# Fitting a helical minibinder to a short-chain dehydrogenase

The site on this short-chain dehydrogenase, from a Deltaproteobacteria bacterium, posed a mixed chemical problem. Greasy helix and strand side chains lay beside polar loops and backbone groups, so the 88-residue binder had to bury hydrocarbon while accounting for polar atoms that would otherwise bond to water.

Target sequence: MDLENKVALVTGAGVRIGQAVAVKMGQLGMRLVIHYHHSEEGAKQTIQRLPGKKSRHLVLQADLKDVSAIKELVHKAEKQVGPVSVLVNNAAEFFPTPLFSATEEEWDHLLALNLKAPFFLSQALGENMKSSGEGKISIW

Starting binder: SKRQKAIKFLLAIFEAIFPDYDLSEERFEELFDAMVENRGDPEKQVKLVLAYLGGGSDPDKVDVSKFSLEEFRKAILFQQIFMTVINQ

Folding the sequences together gives this model.
């Protein structure tokens, strides 16, 4: 269990818990792919808090509701920093919308971020691991 | 050792996710071993995290009404990171 210099992809890494996890993993010697959708300033703060040269790490914007964007995110990550050893599915939303006012669109948005995105991220990373014969991903 | 490295790594992550909880290294090691023993049962692993946050150790005695949705989300996130790390 030596994760030094191995790559972690953290989704939603520009805010709150995702930022804290990404920074801690960097302090523990990992290379980070910092994903954000809307929180560009937060993502800039995350990379500034990482130890060592910023060039060790990667910041990528993607809308995780879009499967083609997910595939492109993984492709860019692996091309620029190598195989992802740890996937942290932190990007999530919980609606504050009351039961009687929730719309189907709000429901679909919640499912896309909390279920579909983790599945397709794991699929894309898993296919590349089969090709390279390296790395492990735990999807839960 | 490989186990000791995993415990140190995961304790650091646990503290980042739960900064307001004061869990001793000894208590975290107990949680770690319990979660490894239950690696085929993600729901029990999440309940173990909640039990230890509440000061206990029995996942079957967790009063779920005492935890916010955010605390549940954090417990699930930690469980996912735990599994990805121990499978390395």
């Amino acid at each position: 269990m030596d994760l030094e210099n191995k790559v972690a992809l953290v989704t939603g890494a520009g805010v709150r818990i995702g930022q804290a996890v990404a920074v801690k993993m960097g302090q523990l010697g990992m290379r980070l792919v910092i994903h954000y959708h809307h929180s560009e300033e937060g993502a800039k703060q995350t990379i500034q808090r990482l130890p060592g040269k910023k060039s060790r790490h990667l910041v990528l914007q993607a809308d995780l509701k879009d499967v083609s964007a997910i595939k492109e995110l993984v492709h860019k990550a692996e091309k620029q920093v190598g195989p992802v050893s740890v996937l942290v599915n932190n990007a999530a939303e919980f609606f504050p919308t009351p039961l009687f006012s929730a719309t189907e669109e709000e429901w679909d948005h919640l499912l896309a971020l909390n279920l579909k995105a983790p599945f397709f991220l794991s699929q894309a990373l898993g296919e590349n691991m089969k090709s390279s014969g390296e790395g492990k991903i735990s999807i839960w | 050792s490989k186990r000791q490295k995993a415990i140190k790594f995961l304790l650091a992550i646990f503290e980042a996710i739960f900064p307001d909880y004061d869990l001793s290294e000894e208590r975290f090691e107990e949680l770690f071993d319990a979660m490894v023993e239950n690696r085929g049962d993600p729901e029990k692993q999440v309940k173990l995290v909640l039990a230890y946050l509440g000061g206990g150790s029995d996942p079957d005695k967790v009063d779920v009404s005492k935890f916010s949705l955010e605390e549940f989300r954090k417990a699930i996130l930690f469980q996912q990171i735990f599994m990805t790390v121990i499978n390395q």

The binder faced the target with helices 1 and 4. Each design was made from, and compared with, the best so far, called the working design. All structures were predictions, and every effect came from comparing computed interfaces rather than from measurement.

## N87S

The binder's Asn87, in helix 4, hydrogen-bonded through its backbone to target Lys136. With serine, the modelled interaction was about as strong, and the mutation was left behind. Ser87 only brushed target Ile137 and Ser138, suggesting that the lost bond mattered little.

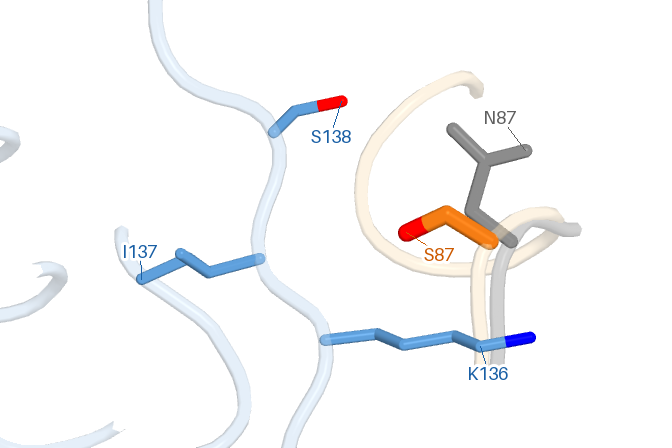
N87S near target Lys136, Ile137 and Ser138, with the old side chain gray, the new one orange and target residues blue. In every panel, a dashed line is a polar contact in that particular model; the text follows the consensus of the predictions, so the two can differ.

## L77H

Leu77, in binder helix 4, rested against target Asn90. The histidine design was expected to be a far weaker binder and was dropped. It could not be placed reliably on the target, perhaps because a polar ring suited this spot less than a flexible hydrocarbon.

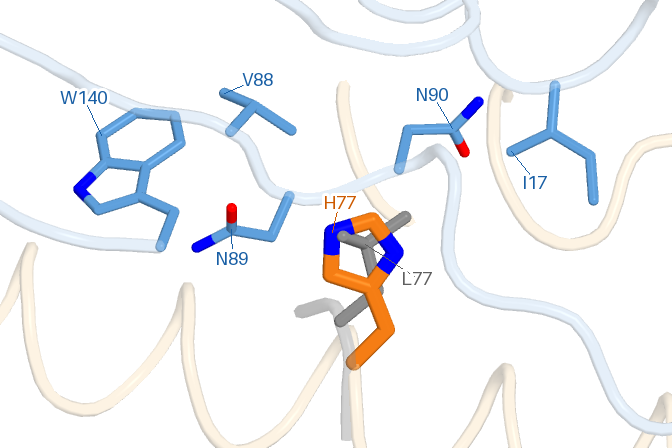
L77H with target Ile17, Val88, Asn89, Asn90 and Trp140.

## R73I

The binder's Arg73, also in helix 4, hydrogen-bonded to the side chain and backbone of target Asn90 and lay against Phe94. Isoleucine made the modelled interaction much weaker, so arginine stayed. No dependable binding arrangement emerged, possibly because isoleucine offers neither polar atoms nor a flat face.

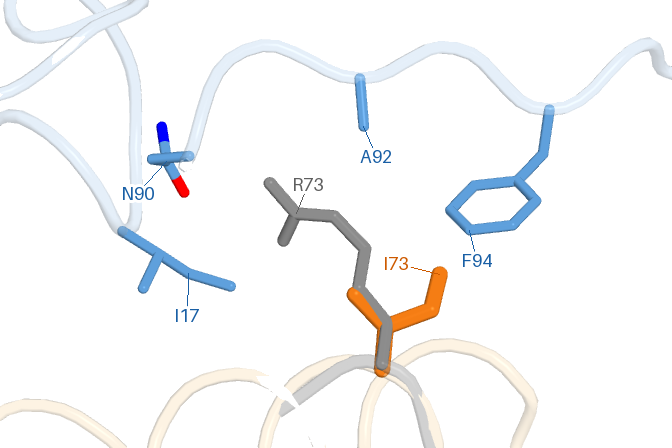
R73I laid onto the earlier design's pose, with target Ile17, Asn90, Ala92 and Phe94.

## K2Y

Lys2, at the start of binder helix 1, touched target Met1. Tyrosine left the modelled interaction essentially unchanged and was not kept. The ring met the same methionine and found no new partner.

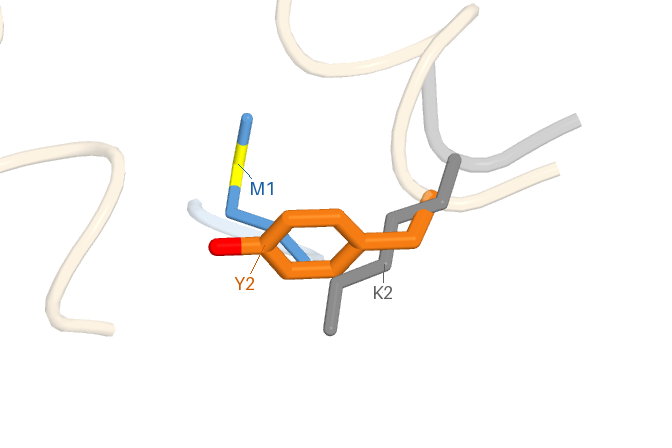
K2Y beside target Met1.

## A16V

In binder helix 1, Ala16 contacted Ala20 and Lys24 on a target helix. The valine version was expected to be a stronger binder and became the working design. Val16 also reached target Val21, probably filling hydrophobic space that alanine left open. The gain came even though binder Ile81 lost Val21 and Arg73 lost its bond to the backbone of target Asn90.

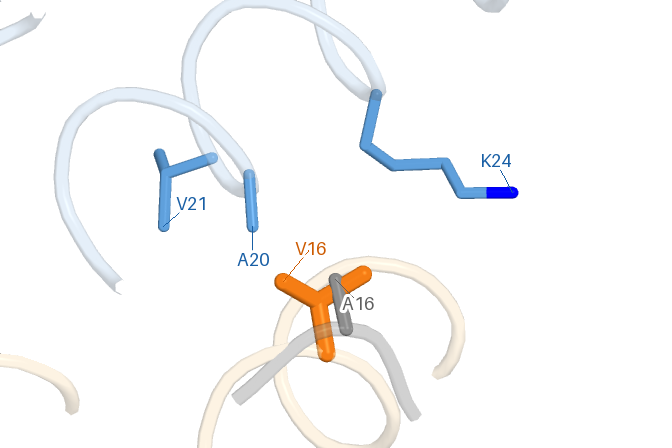
A16V against target Ala20, Val21 and Lys24.

## F9M

Phe9, in binder helix 1, nestled among target Leu3, Met25, Leu28 and Met30. The modelled interaction got weaker with methionine, and phenylalanine was retained. Met9 no longer reached Met25, so the slimmer chain probably filled this greasy patch less completely.

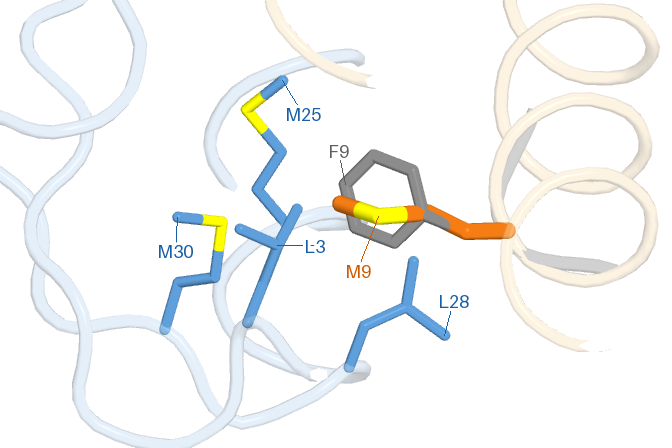
F9M among target Leu3, Met25, Leu28 and Met30.

## T84Q

The binder's Thr84, in helix 4, leaned on Val86 of a target strand. Glutamine strengthened the modelled interaction and joined the working design. Gln84 lay against target Leu87 and hydrogen-bonded to its backbone, apparently having the reach to satisfy a polar group on the strand.

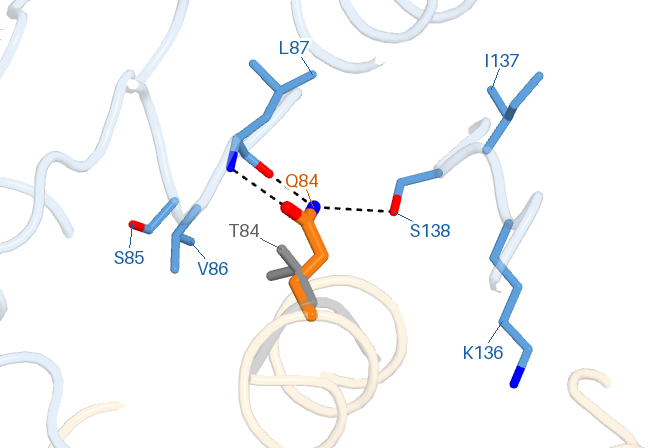
T84Q near target Ser85, Val86, Leu87 and Ser138.

## E37K

Glu37, in binder helix 2, had no lasting target contact. Reversing its charge made no real difference to the modelled interaction, and the mutation was set aside. Lys37 likewise stayed clear of the target.

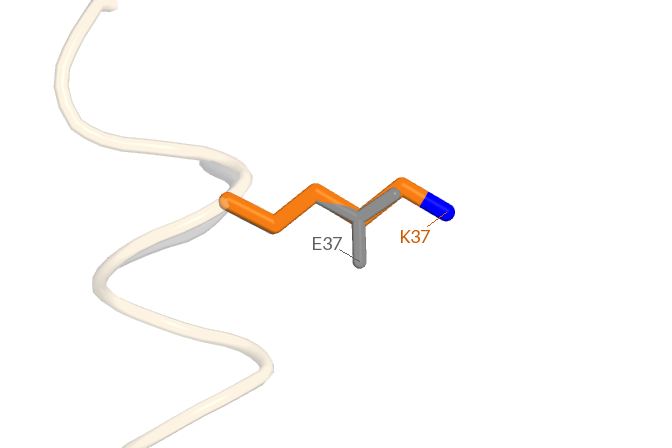
E37K, with no target residue close enough to draw.

## R73H

In the working design, binder Arg73 now steadily touched only target Phe94. With histidine, the design was expected to bind about equally well, and arginine remained. His73 kept the Phe94 contact. A flat, polar group may be what arginine and histidine share and isoleucine lacks, although isoleucine was tried in an earlier background.

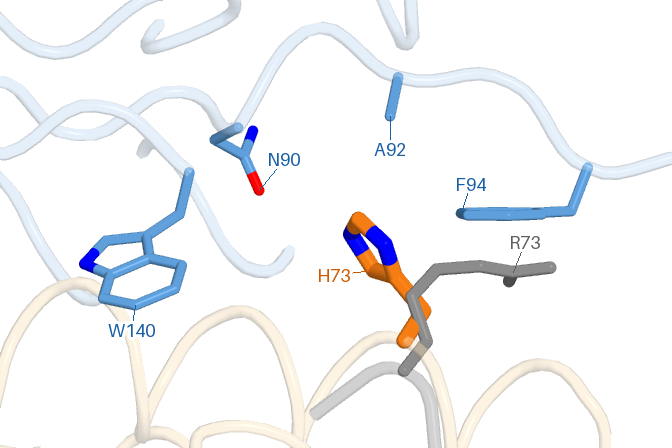
R73H with target Asn90, Ala92, Phe94 and Trp140.

## L69K

Leu69, in binder helix 4, had touched target Phe94 at the start but no longer had a steady partner. The lysine design was expected to be a stronger binder and was carried forward. Lys69 had no steady partner either, so the contacts did not explain the gain.

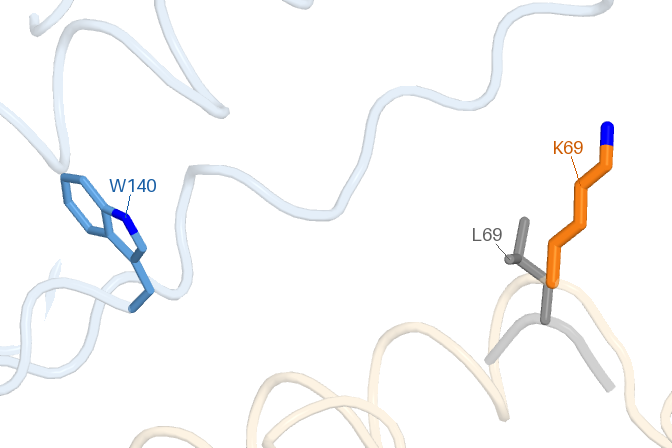
L69K with target Trp140.

## R3K

The binder's Arg3, in helix 1, made no consistent target contact. The modelled interaction held level with lysine, which was not adopted. This swap preserved the charge at a position that remained outside the interface.

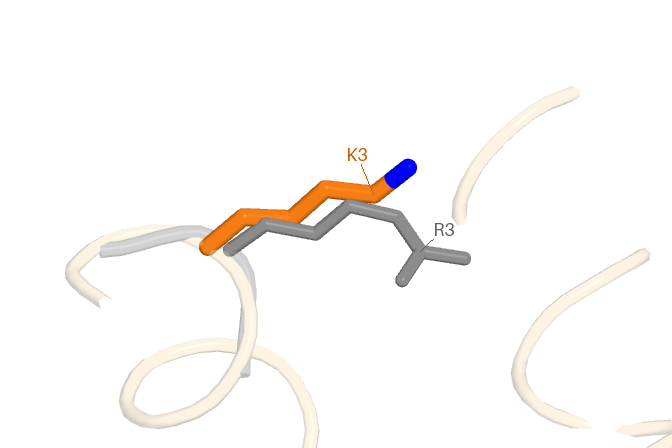
R3K, with no target residue near enough to show.

## V16D

Binder Val16 sat against target Ala20, Val21 and Lys24. Aspartate weakened the modelled interaction sharply and was discarded. The binder's placement became uncertain. Despite the nearby lysine, burying a carboxylate where alanine and valine had fitted was probably too costly.

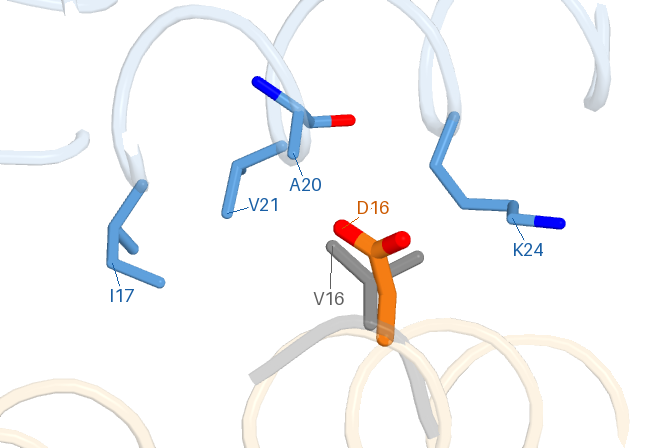
V16D with target Ile17, Ala20, Val21 and Lys24.

## K5Y/E25D

Lys5, in binder helix 1, only grazed target Met1, while Glu25, in helix 2, had no steady target contact. Together the mutations made the modelled interaction stronger, and both entered the working design. Tyr5 lay along target Met1, Asp2 and Leu3 and hydrogen-bonded to the Leu3 backbone, while Asp25 stayed out of contact. The tyrosine offered a plausible explanation, but neither mutation was tried alone.

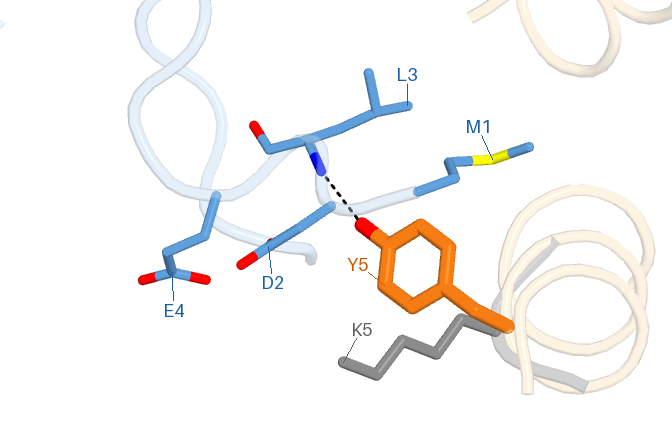
K5Y beside target Met1, Asp2, Leu3 and Glu4.

## Q84L

The binder's Gln84 hydrogen-bonded to the backbone of target Leu87. With leucine, a far weaker binder was expected, and glutamine stayed. The prediction gave no trustworthy placement. Unlike threonine or glutamine, leucine has no polar group and may have shielded the target backbone without offering it a partner.

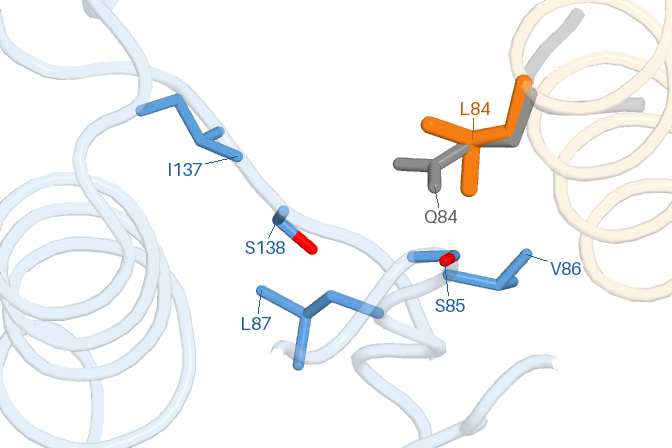
Q84L near target Ser85, Val86, Leu87, Ile137 and Ser138.

## K74Y

Lys74, in binder helix 4, made only glancing contact with target Ile17. Tyrosine neither strengthened nor weakened the modelled interaction appreciably and was not kept. It settled against Ile17, but the closer contact apparently added little.

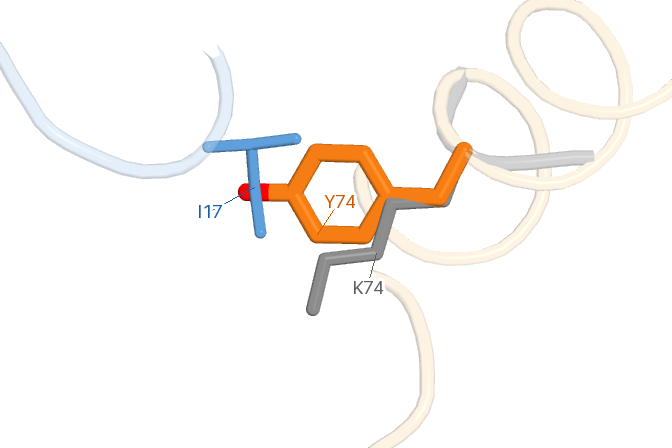
K74Y beside target Ile17.

## I13F/M83S

In binder helix 1, Ile13 touched target Lys24 and Met25, while Met83, in helix 4, had no regular target partner. The double mutant was expected to be a much weaker binder and was abandoned. It could not be positioned with confidence. The ring may have crowded the target helix, or serine may have loosened the binder's fold, and this design could not separate the two.

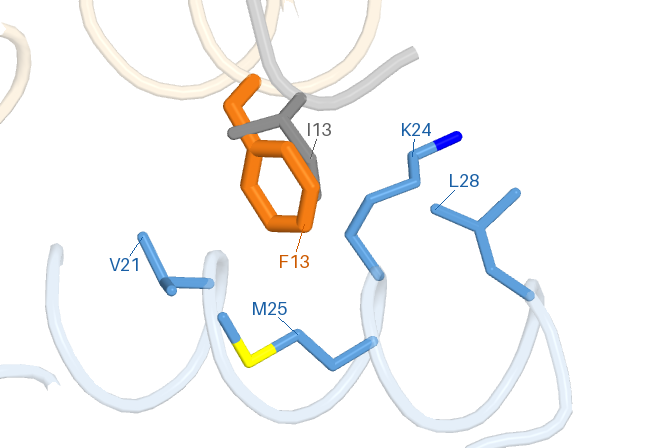
I13F with target Val21, Lys24, Met25 and Leu28.

## F9E

Binder Phe9 still covered target Leu3, Met25, Leu28 and Met30. The modelled interaction became far weaker with glutamate, which was rejected. Glu9 hydrogen-bonded to the Leu3 backbone but lost Met25 and Met30 and brought its charge close to target Asp2. Binder Tyr5 also lost its hold on Asp2 and Leu3. Poorer hydrophobic filling, as with methionine, was probably compounded by repulsion.

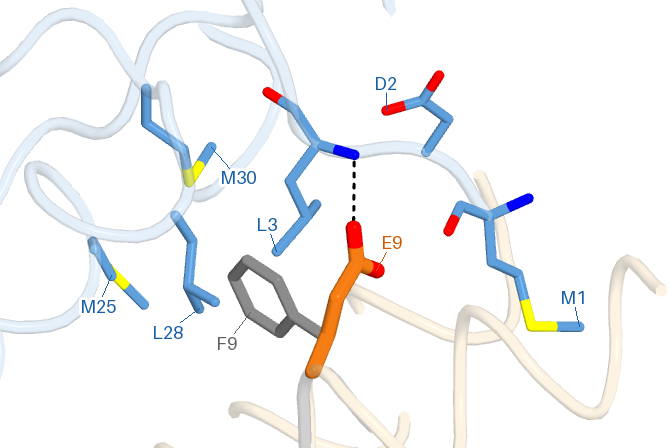
F9E with target Met1, Asp2, Leu3, Met25, Leu28 and Met30.

## L77Y

By this point, binder Leu77 rested on target Ile17. The tyrosine design was expected to be a weaker binder, so leucine remained. Tyr77 additionally reached target Val21, Val88 and Asn90, hydrogen-bonding to the last. However, binder Arg73 lost the Asn90 bonds it had regained, and binder Ile17 lost target Val21. As with histidine, a polar ring seemed to fit poorly, here perhaps by displacing its neighbors.

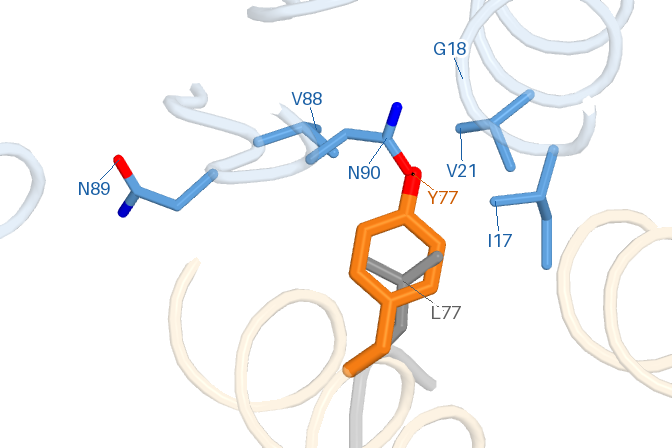
L77Y with target Ile17, Val21, Val88 and Asn90.

## Q84D

Gln84 still linked the binder to the backbone of target Leu87. Aspartate made the modelled interaction weaker and was not carried forward. Asp84 also bonded to that backbone, touched target Val86 and added hydrogen bonds to Ser138, while binder Arg73 lost a bond to target Asn90. The new bonds may not have repaid the cost of stripping water from a charged group.

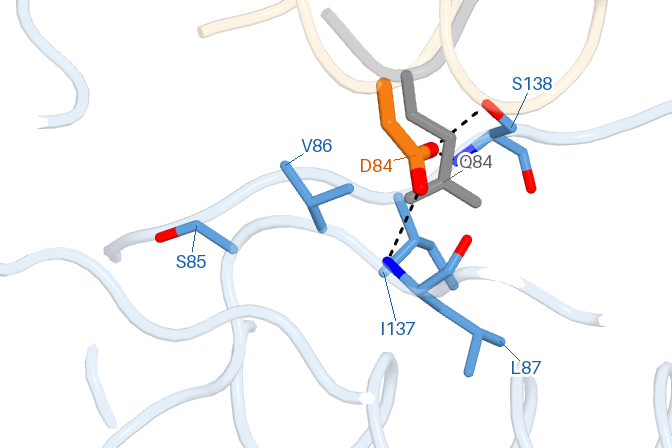
Q84D with target Ser85, Val86, Leu87, Ile137 and Ser138.

## The resulting binder

The best design carried K5Y/A16V/E25D/L69K/T84Q. It had a confidently predicted interface and was expected to be a far stronger binder than the starting design.

Final binder: SKRQYAIKFLLAIFEVIFPDYDLSDERFEELFDAMVENRGDPEKQVKLVLAYLGGGSDPDKVDVSKFSKEEFRKAILFQQIFMQVINQ

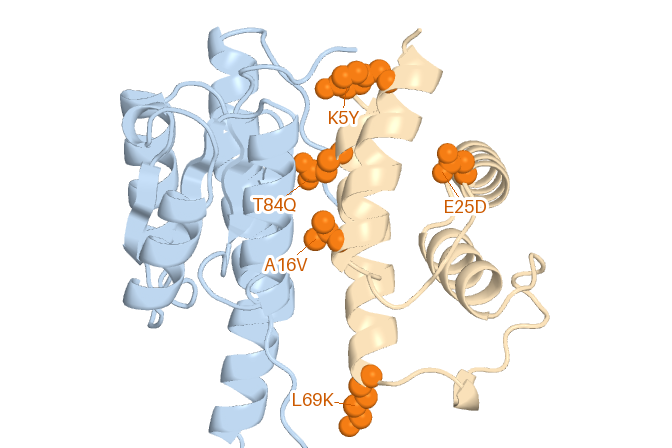
The final complex, with the target pale blue, the binder pale orange and side chains that differ from the start as orange spheres.

## What this target wants

Along binder helix 1, the predictions favored hydrophobic side chains of fitting size: phenylalanine at 9 for target Leu3, Met25, Leu28 and Met30, and valine at 16 for Ala20, Val21 and Lys24. Ile13 lay between them, and Tyr5 covered the target's N-terminus, though both positions were changed only in double mutants.

Along binder helix 4, they favored leucine at 77 near target Ile17, a flat polar group such as arginine or histidine at 73 near Asn90 and Phe94, and neutral glutamine at 84 for the Leu87 backbone. Lysine at 69 was favored for reasons the contacts did not reveal.

The predictions argued against acidic residues at binder positions 9, 16 and 84, polar rings at 77, and purely aliphatic replacements at 73 and 84. Extra contacts were not enough when they appeared to bury a charge or displace a neighbor.